Target, a PepSY domain-containing protein from Xanthomonadales: MSIRTTFPVLSLALFLAAGSAHAEVTLQQAIEKVQRDTGGKVLSAEPIQVGKKKIYRIKVLTRDGQVRVIQVTADDN

Starting design, a 72-residue minibinder: SNSFIEENPFKSPKKNRLIAKYYERLVAEAKALGMSSPEAIIRYISPKMDAVMPYIAYLSDDEAEEFLKKLQ

The two are predicted to dock like this:
Amino acid sequence: MSIRTTFPVLSLALFLAAGSAHAEVTLQQAIEKVQRDTGGKVLSAEPIQVGKKKIYRIKVLTRDGQVRVIQVTADDN
Amino acid sequence: SNSFIEENPFKSPKKNRLIAKYYERLVAEAKALGMSSPEAIIRYISPKMDAVMPYIAYLSDDEAEEFLKKLQ
């Protein structure tokens, strides 16, 4: 039986597949987001688990020559 | 989103220049080793950058410069 389109948006049986509306942000996506947001160079990127949250700890060299640490949550809501 | 931005932890223009120079060296090394994708390059440089940055933060500007020269 093929799965019909869901009537409700979030709560219906689509837990069957990883069809969540807010898929986990990947490391690649986090790097690209920081590059777009800052215009800088990503010096390092490391996934960290803090409790139940996955966070990407990203160090960037900004165009003005400053090093900043930016944390991007993998659950980008 | 829940992104957090932290201010520059070194607060030293010289340290920031030293870090940028080391970064460019590592990118060049990654490319010389045949890495071409941004993800491959970041995976190569990340552990090396993370290994040096705590020392750069702790050391004085002159000590940090000498430290990085020894890595070359």

The site lies mainly on the target's β-strands, where nonpolar Val42, Leu43, Val67 and Val69 sit among polar residues such as Lys41, Ser44 and Lys59. In the starting design, a binder loop covers target Val67 and Val69, the first helix reaches from target Gly65 to Lys41, and the second lies over the target's Val42 to Ala45 segment and its helical Ile31. All structures and outcomes described here are computed predictions, untested by experiment. Each variant is made from, and compared with, the current lead, which is initially the starting design.

## Variant 1: F10Y + Y23K

Binder Phe10, in the loop, rests on target Val67, while binder Tyr23, in the first helix, lies against target Lys41 and Leu43. With tyrosine and lysine in their respective places, the design ranks far worse. No reliable bound arrangement is predicted. A lysine facing target Lys41 could bring repulsion as well as the loss of a ring, but the two edits cannot be separated.

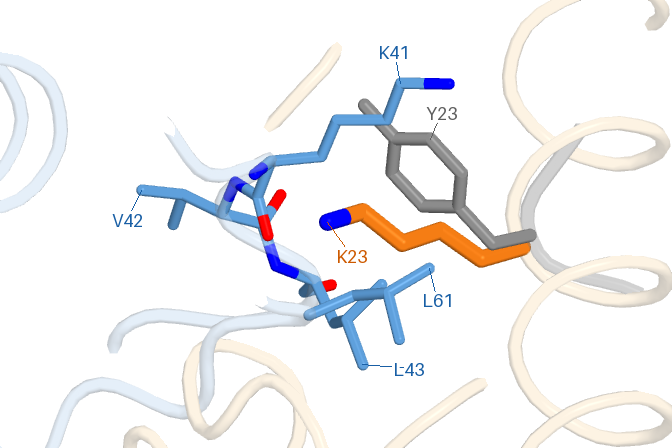
Y23K laid onto the earlier pose, with the old side chain in gray, the new one in orange, and target Lys41, Val42, Leu43 and Leu61 in blue. Throughout, dashed lines are the polar contacts of just the one model drawn; a bond that most other predictions lack is treated as absent in the text.

## Variant 2: E6Y

Tyrosine replaces Glu6, a residue of the binder's N-terminal strand that only grazes target Arg68 and Val69. The ranking is essentially unchanged, and the edit is not kept. The tyrosine finds no lasting partner, although binder Ile19 gains contact with target Leu43. In this pose, position 6 seems too loosely engaged to matter much.

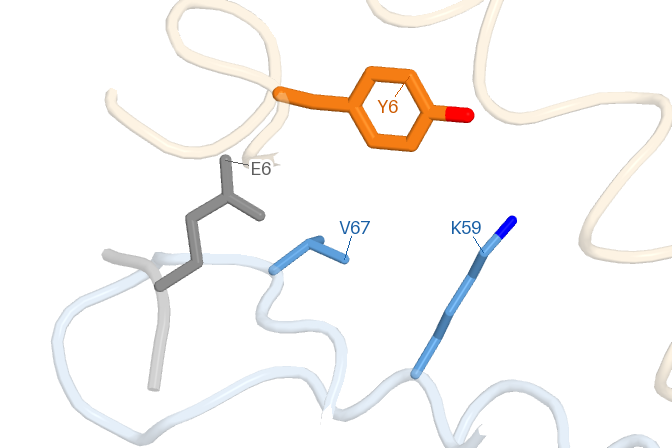
E6Y near target Lys59 and Val67, with the old binder laid onto the new pose.

## Variant 3: S46W

Ser46, in the binder's second helix, sits against target Ser44 and hydrogen-bonds to the backbone of target Ala45. Tryptophan here ranks far worse. The binder can no longer be placed with confidence, probably because a bulky indole cannot fit where the helix approaches the target's backbone so closely.

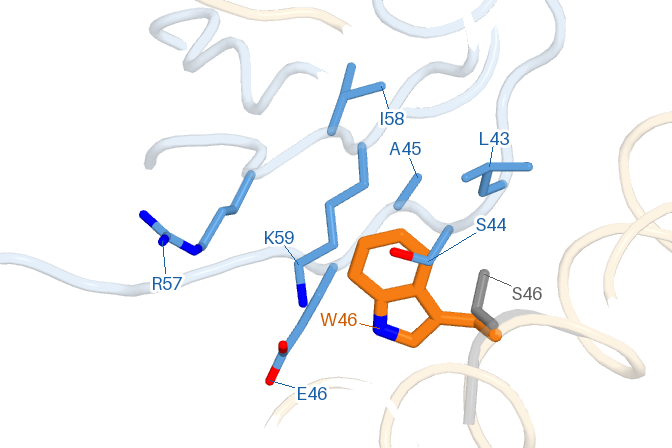
S46W laid onto the earlier pose, among target residues including Ser44, Ala45 and Lys59.

## Variant 4: Y23H

This edit puts histidine in place of binder Tyr23, whose ring leans on target Lys41 and Leu43. The variant ranks far better and becomes the current lead. Histidine keeps that packing and adds a hydrogen bond to the backbone of target Val42. Elsewhere, binder Ile19, Ile42 and Arg43 gain contact with target Leu43, Ser44 and Leu27, respectively. The smaller ring plausibly lets both helices settle against the target while holding a nitrogen within reach of its backbone, a geometry that neither tyrosine nor flexible lysine would readily supply.

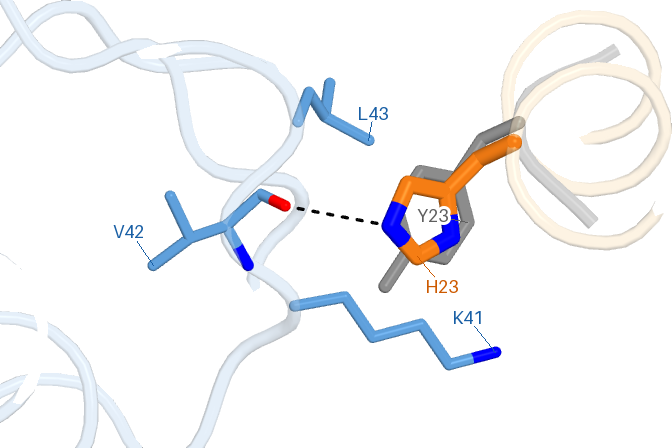
Y23H beside target Lys41, Val42 and Leu43.

## Variant 5: D50Y

Binder Asp50, in the second helix, hydrogen-bonds to target Ser44 and forms a salt bridge with target Lys59, while lying near the like charge of target Glu46. Exchanging it for tyrosine gives a design that ranks far worse. No dependable model of the complex emerges. The short carboxylate's polar interactions apparently outweigh any repulsion, and the ring may also be too large.

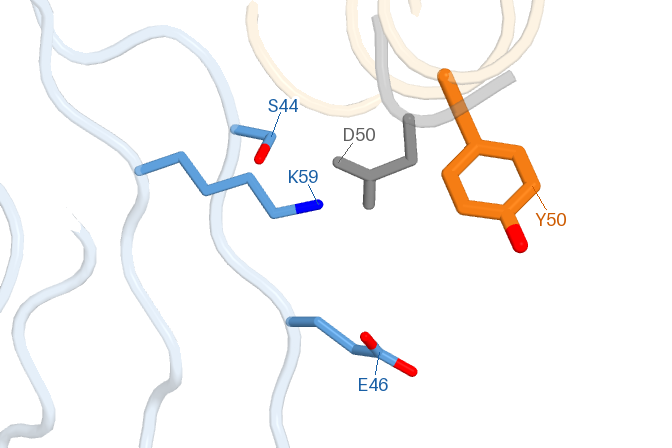
D50Y laid onto the earlier pose, with target Ser44, Glu46 and Lys59.

## Variant 6: I5E

Ile5, in the binder's strand, has no consistent contact with the target and is changed to glutamate. This variant ranks better and takes over as the current lead, with Y23H retained. The glutamate lies along target Arg68 and Ile70 and forms a salt bridge with the arginine. Binder Glu6 now touches and hydrogen-bonds to target Gln71, while binder Ile42 loses contact with target Ser44. The charge pair likely helps to dock the binder's strand alongside the target's.

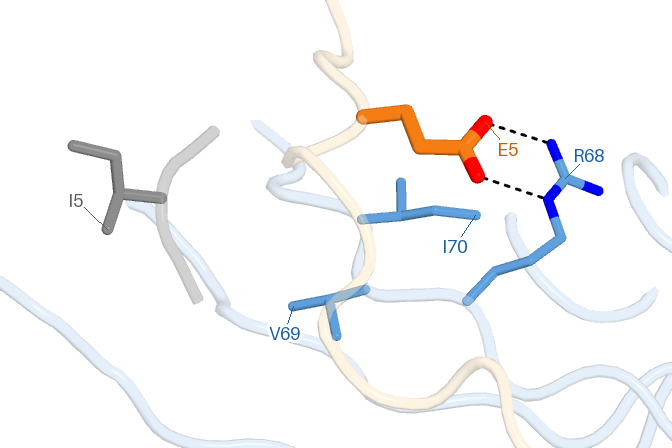
I5E near target Arg68, Val69 and Ile70, with the old binder laid onto the new pose.

## Variant 7: I42K

Binder Ile42, in the second helix, nestles against target Ile31 and Val42. A lysine at this position ranks far worse. It still touches target Ile31 and hydrogen-bonds to target Gln35, but it leaves target Val42, and binder Arg43 parts from target Leu27. The hydrogen bond seems a poor exchange for branched hydrocarbon on a nonpolar patch.

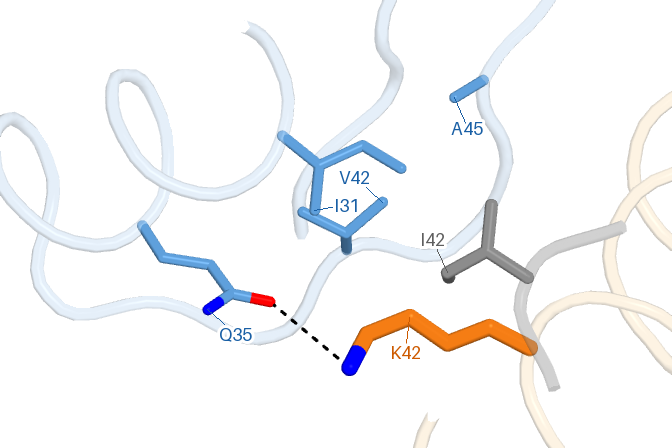
I42K with target Ile31, Gln35, Val42 and Ala45.

## Variant 8: A20G + Y22V

Both edits shrink side chains in the binder's first helix, where Ala20 just brushes target Leu61 and Tyr22 has no stable target partner. The pair ranks better and joins Y23H and I5E in the current lead. Gly20 and Val22 are no more engaged than their predecessors, though binder Asn8 gains contact with target Val69. The local contacts do not explain the improvement, and neither edit can be credited alone.

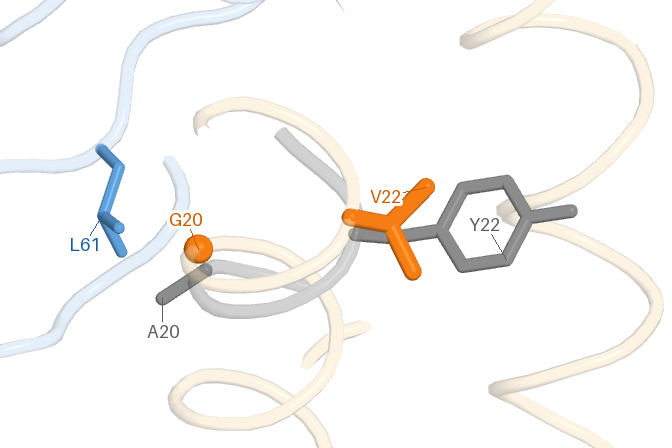
A20G + Y22V with target Leu61.

## Variant 9: F4R + E39R

Phe4, in the binder's strand, shares a backbone hydrogen bond with target Gln71, and Glu39, in its second helix, rests on target Leu27. When both become arginine, the design ranks worse. The backbone bond survives, but binder Arg39 leaves target Leu27 and only skims target Gln28. Either that lost packing or the missing ring at position 4 could be responsible.

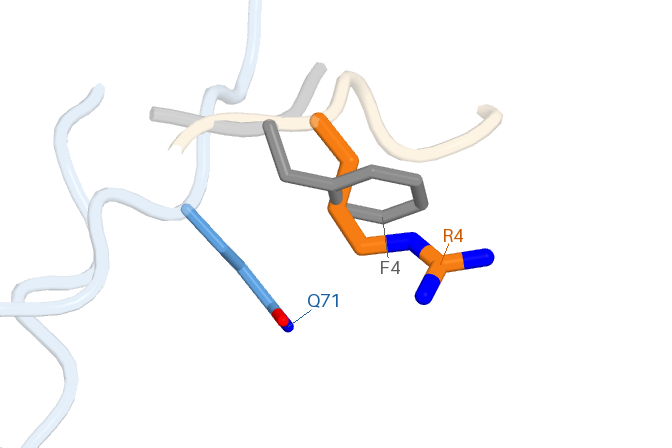
F4R with target Gln71.

## Variant 10: N16Y

Tyrosine replaces Asn16 of the binder's first helix, which hydrogen-bonds to the backbone of target Gly65 and touches target Val67. The result ranks far worse. The ring lies against target Leu61, Arg63 and Gly65 without that hydrogen bond, and binder Ile42 picks up target Leu27. Meanwhile, the backbone bonds from binder Asn2 and Phe4 to target Thr73 and Gln71 disappear, as does the contact of binder Glu5 with target Ile70. Accommodating the ring may shift the binder enough to unpair the start of its strand.

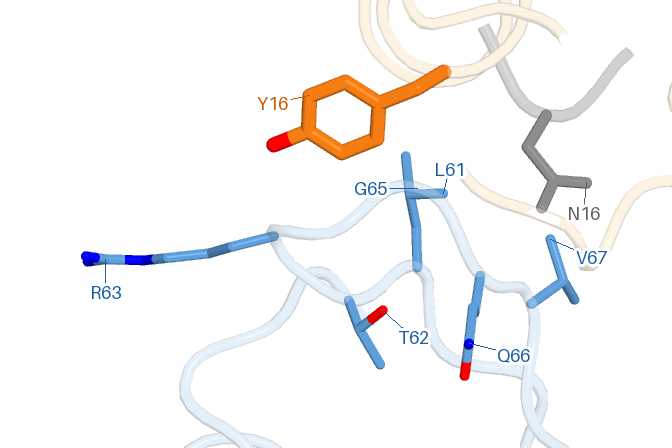
N16Y among target residues including Leu61, Arg63, Gly65 and Val67.

## Variant 11: F4Y

This edit adds a hydroxyl to binder Phe4, which engages target Gln71 through its backbone. The variant ranks about level with the current lead and is not carried forward. The backbone bond persists, suggesting that either aromatic ring supports the strand equally well.

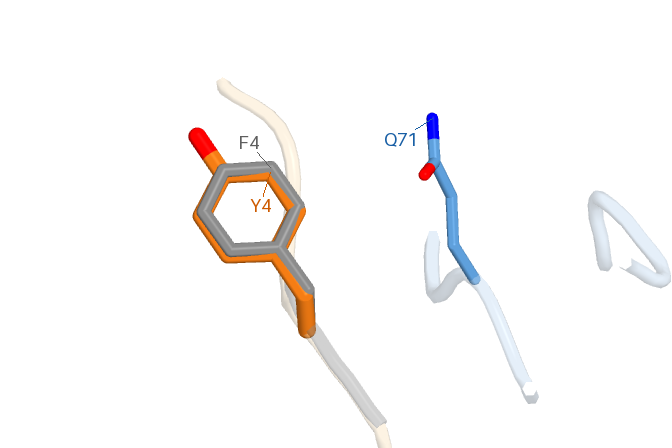
F4Y with target Gln71.

## Variant 12: E6S

In the current lead, binder Glu6 lies against target Arg57 and Val69, forming a salt bridge with the first and a backbone hydrogen bond with the second, and it also hydrogen-bonds to target Gln71. Serine in its place ranks worse. Only the backbone bond remains, and binder Asn8 stops packing against target Val69. Now that the strand is docked, length and charge appear to matter at a position that earlier tolerated tyrosine.

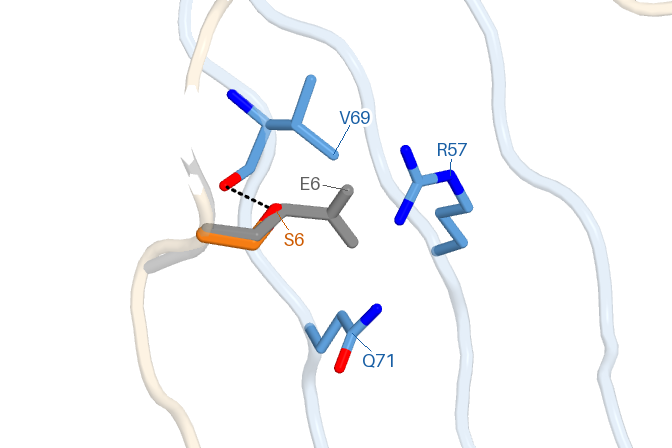
E6S with target Arg57, Val69 and Gln71.

## Variant 13: F4E

Binder Phe4, paired through its main chain with target Gln71, here becomes glutamate. This design ranks far worse than the current lead. Position 4 loses its hold on the target, binder Asn2 unpairs from target Thr73, and binder Glu5 loses its packing and salt bridge with target Arg68. Since tyrosine and arginine both preserve the backbone bond, the cause may be a further negative charge in an already acidic stretch, together with glutamate's weaker preference for strands.

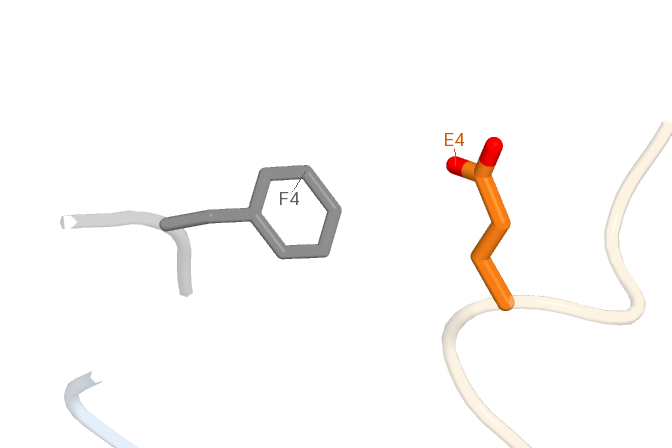
F4E, with the old binder laid onto the new pose and no target residue close enough to draw.

## Variant 14: E5I

Binder Glu5, which lies along target Ile70 and pairs with the charge of target Arg68, reverts to isoleucine. The reversion ranks worse. Isoleucine makes only glancing contact with target Arg68, Val69 and Ile70. In agreement with variant 6, a nonpolar side chain seems unable to stand in for the salt bridge.

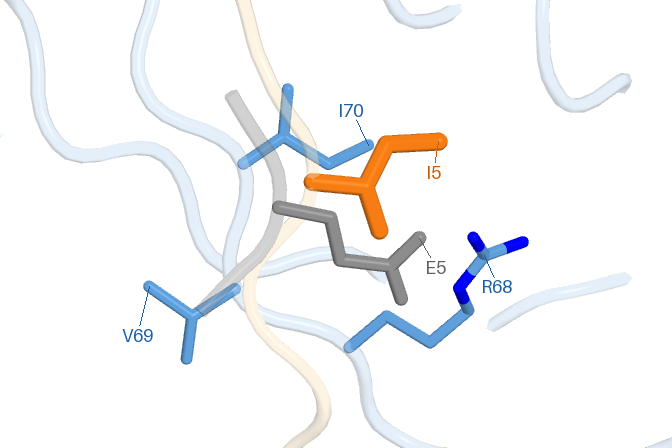
E5I with target Arg68, Val69 and Ile70.

## Variant 15: E5D + E39S

Two binder glutamates give way to shorter residues: Glu5, which engages target Arg68 and Ile70, and Glu39, which touches target Leu27. Together the edits rank worse. Binder Ser39 contacts target Leu27 and Gln28, but Asp5 finds no steady partner. The backbone bonds of binder Asn2 and Phe4 are lost, along with the salt bridge from binder Glu6 to target Arg57. Aspartate may be too short to secure the strand, although its effect is not isolated.

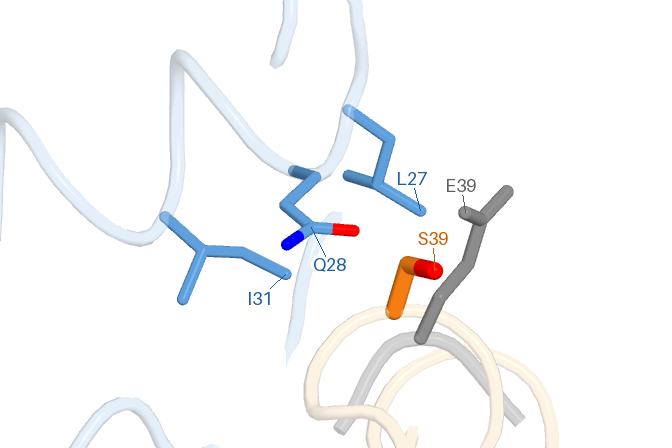
E39S with target Leu27, Gln28 and Ile31.

## Variant 16: S3E + L33A

Ser3, in the binder's strand, sits against target Val72, whereas Leu33, in its first helix, has no regular target contact. With glutamate and alanine at these positions, the variant ranks worse. Binder Glu3 leaves target Val72 for a salt bridge with target Lys33, which also brings it near the negative charge of target Asp37. That repulsion could offset the new pairing, or the smaller alanine could loosen the binder's own fold.

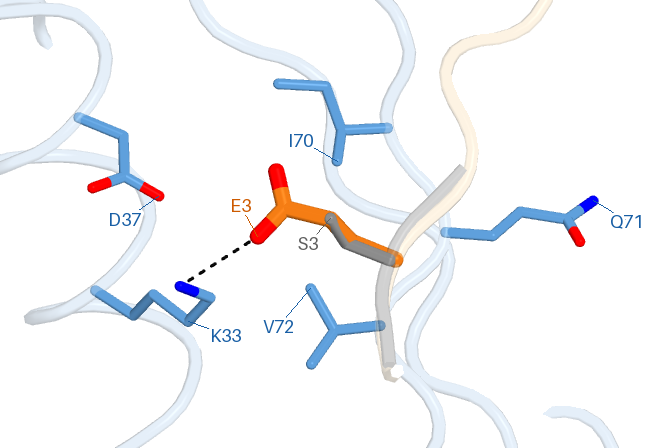
S3E with target Lys33, Asp37, Ile70, Gln71 and Val72.

## Variant 17: S3N

Binder Ser3, the neighbor of target Val72, is now edited alone, to asparagine. The design ranks worse. Asparagine makes no sustained contact, binder Asn2 and Phe4 lose their backbone bonds, and binder Glu5 no longer packs against target Arg68, though binder Asn16 gains packing with target Gly65. Asparagine's low tendency to form strands may let this end fray.

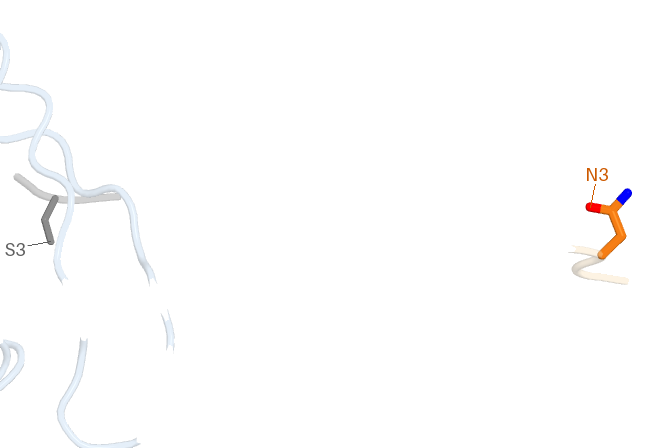
S3N, with the old binder laid onto the new pose and no target residue near enough to show.

## Variant 18: E6D

Aspartate keeps the charge of binder Glu6 but shortens the residue that meets target Arg57, Val69 and Gln71. Against the current lead, it ranks worse. Binder Asp6 holds no steady contact, and the changes around binder Asn2, Phe4, Glu5 and Asn16 repeat those of variant 17. Charge alone appears insufficient, probably because aspartate has less reach and suits a strand poorly.

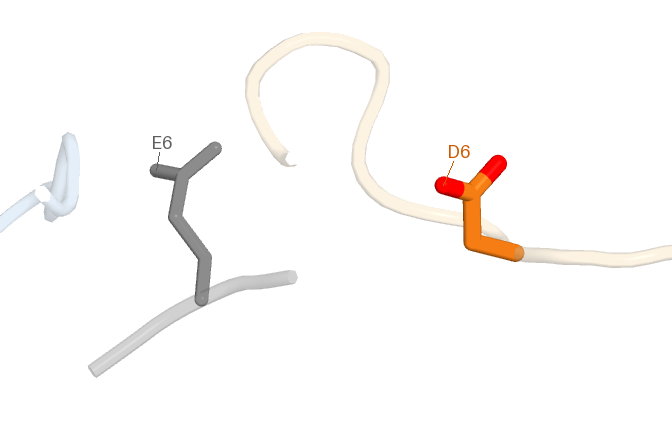
E6D, with the old binder laid onto the new pose and no target residue within drawing range.

## What the target wants from a binder

The best design overall is variant 8, which carries I5E + A20G + Y22V + Y23H, ranks far better than the start and has a confidently predicted interface.

Its sequence: SNSFEEENPFKSPKKNRLIGKVHERLVAEAKALGMSSPEAIIRYISPKMDAVMPYIAYLSDDEAEEFLKKLQ

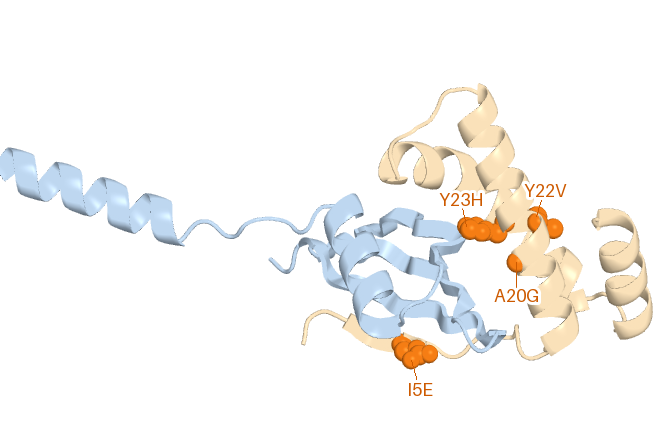
The whole final complex, with the target in pale blue, the binder in pale orange and the side chains that differ from the start as orange spheres.

The predictions favor compact polar side chains where the binder's helices approach the target closely. Binder His23, Ser46 and Asn16 hydrogen-bond to the backbone of target Val42, Ala45 and Gly65, respectively, and binder Asp50 engages target Ser44 and Lys59. Nonpolar packing surrounds them, with binder Ile19, Met49 and Met53 on target Leu43, binder Phe10 on target Val67, and binder Ile42 on target Ile31, Val42 and Ala45.

They also favor an N-terminal binder strand paired with the target's Val69 to Thr73 segment. That strand fares best with serine at position 3, an aromatic residue at 4, and glutamates at 5 and 6, long enough to reach target Arg68 and Arg57. Binder Gly20 and Val22 are favored as a pair, for reasons that remain unclear. On the same predicted evidence, a binder should avoid large aromatic rings at 16, 46 and 50, lysine at 42, glutamate at 4, and edits that shorten its strand glutamates or remove their charge.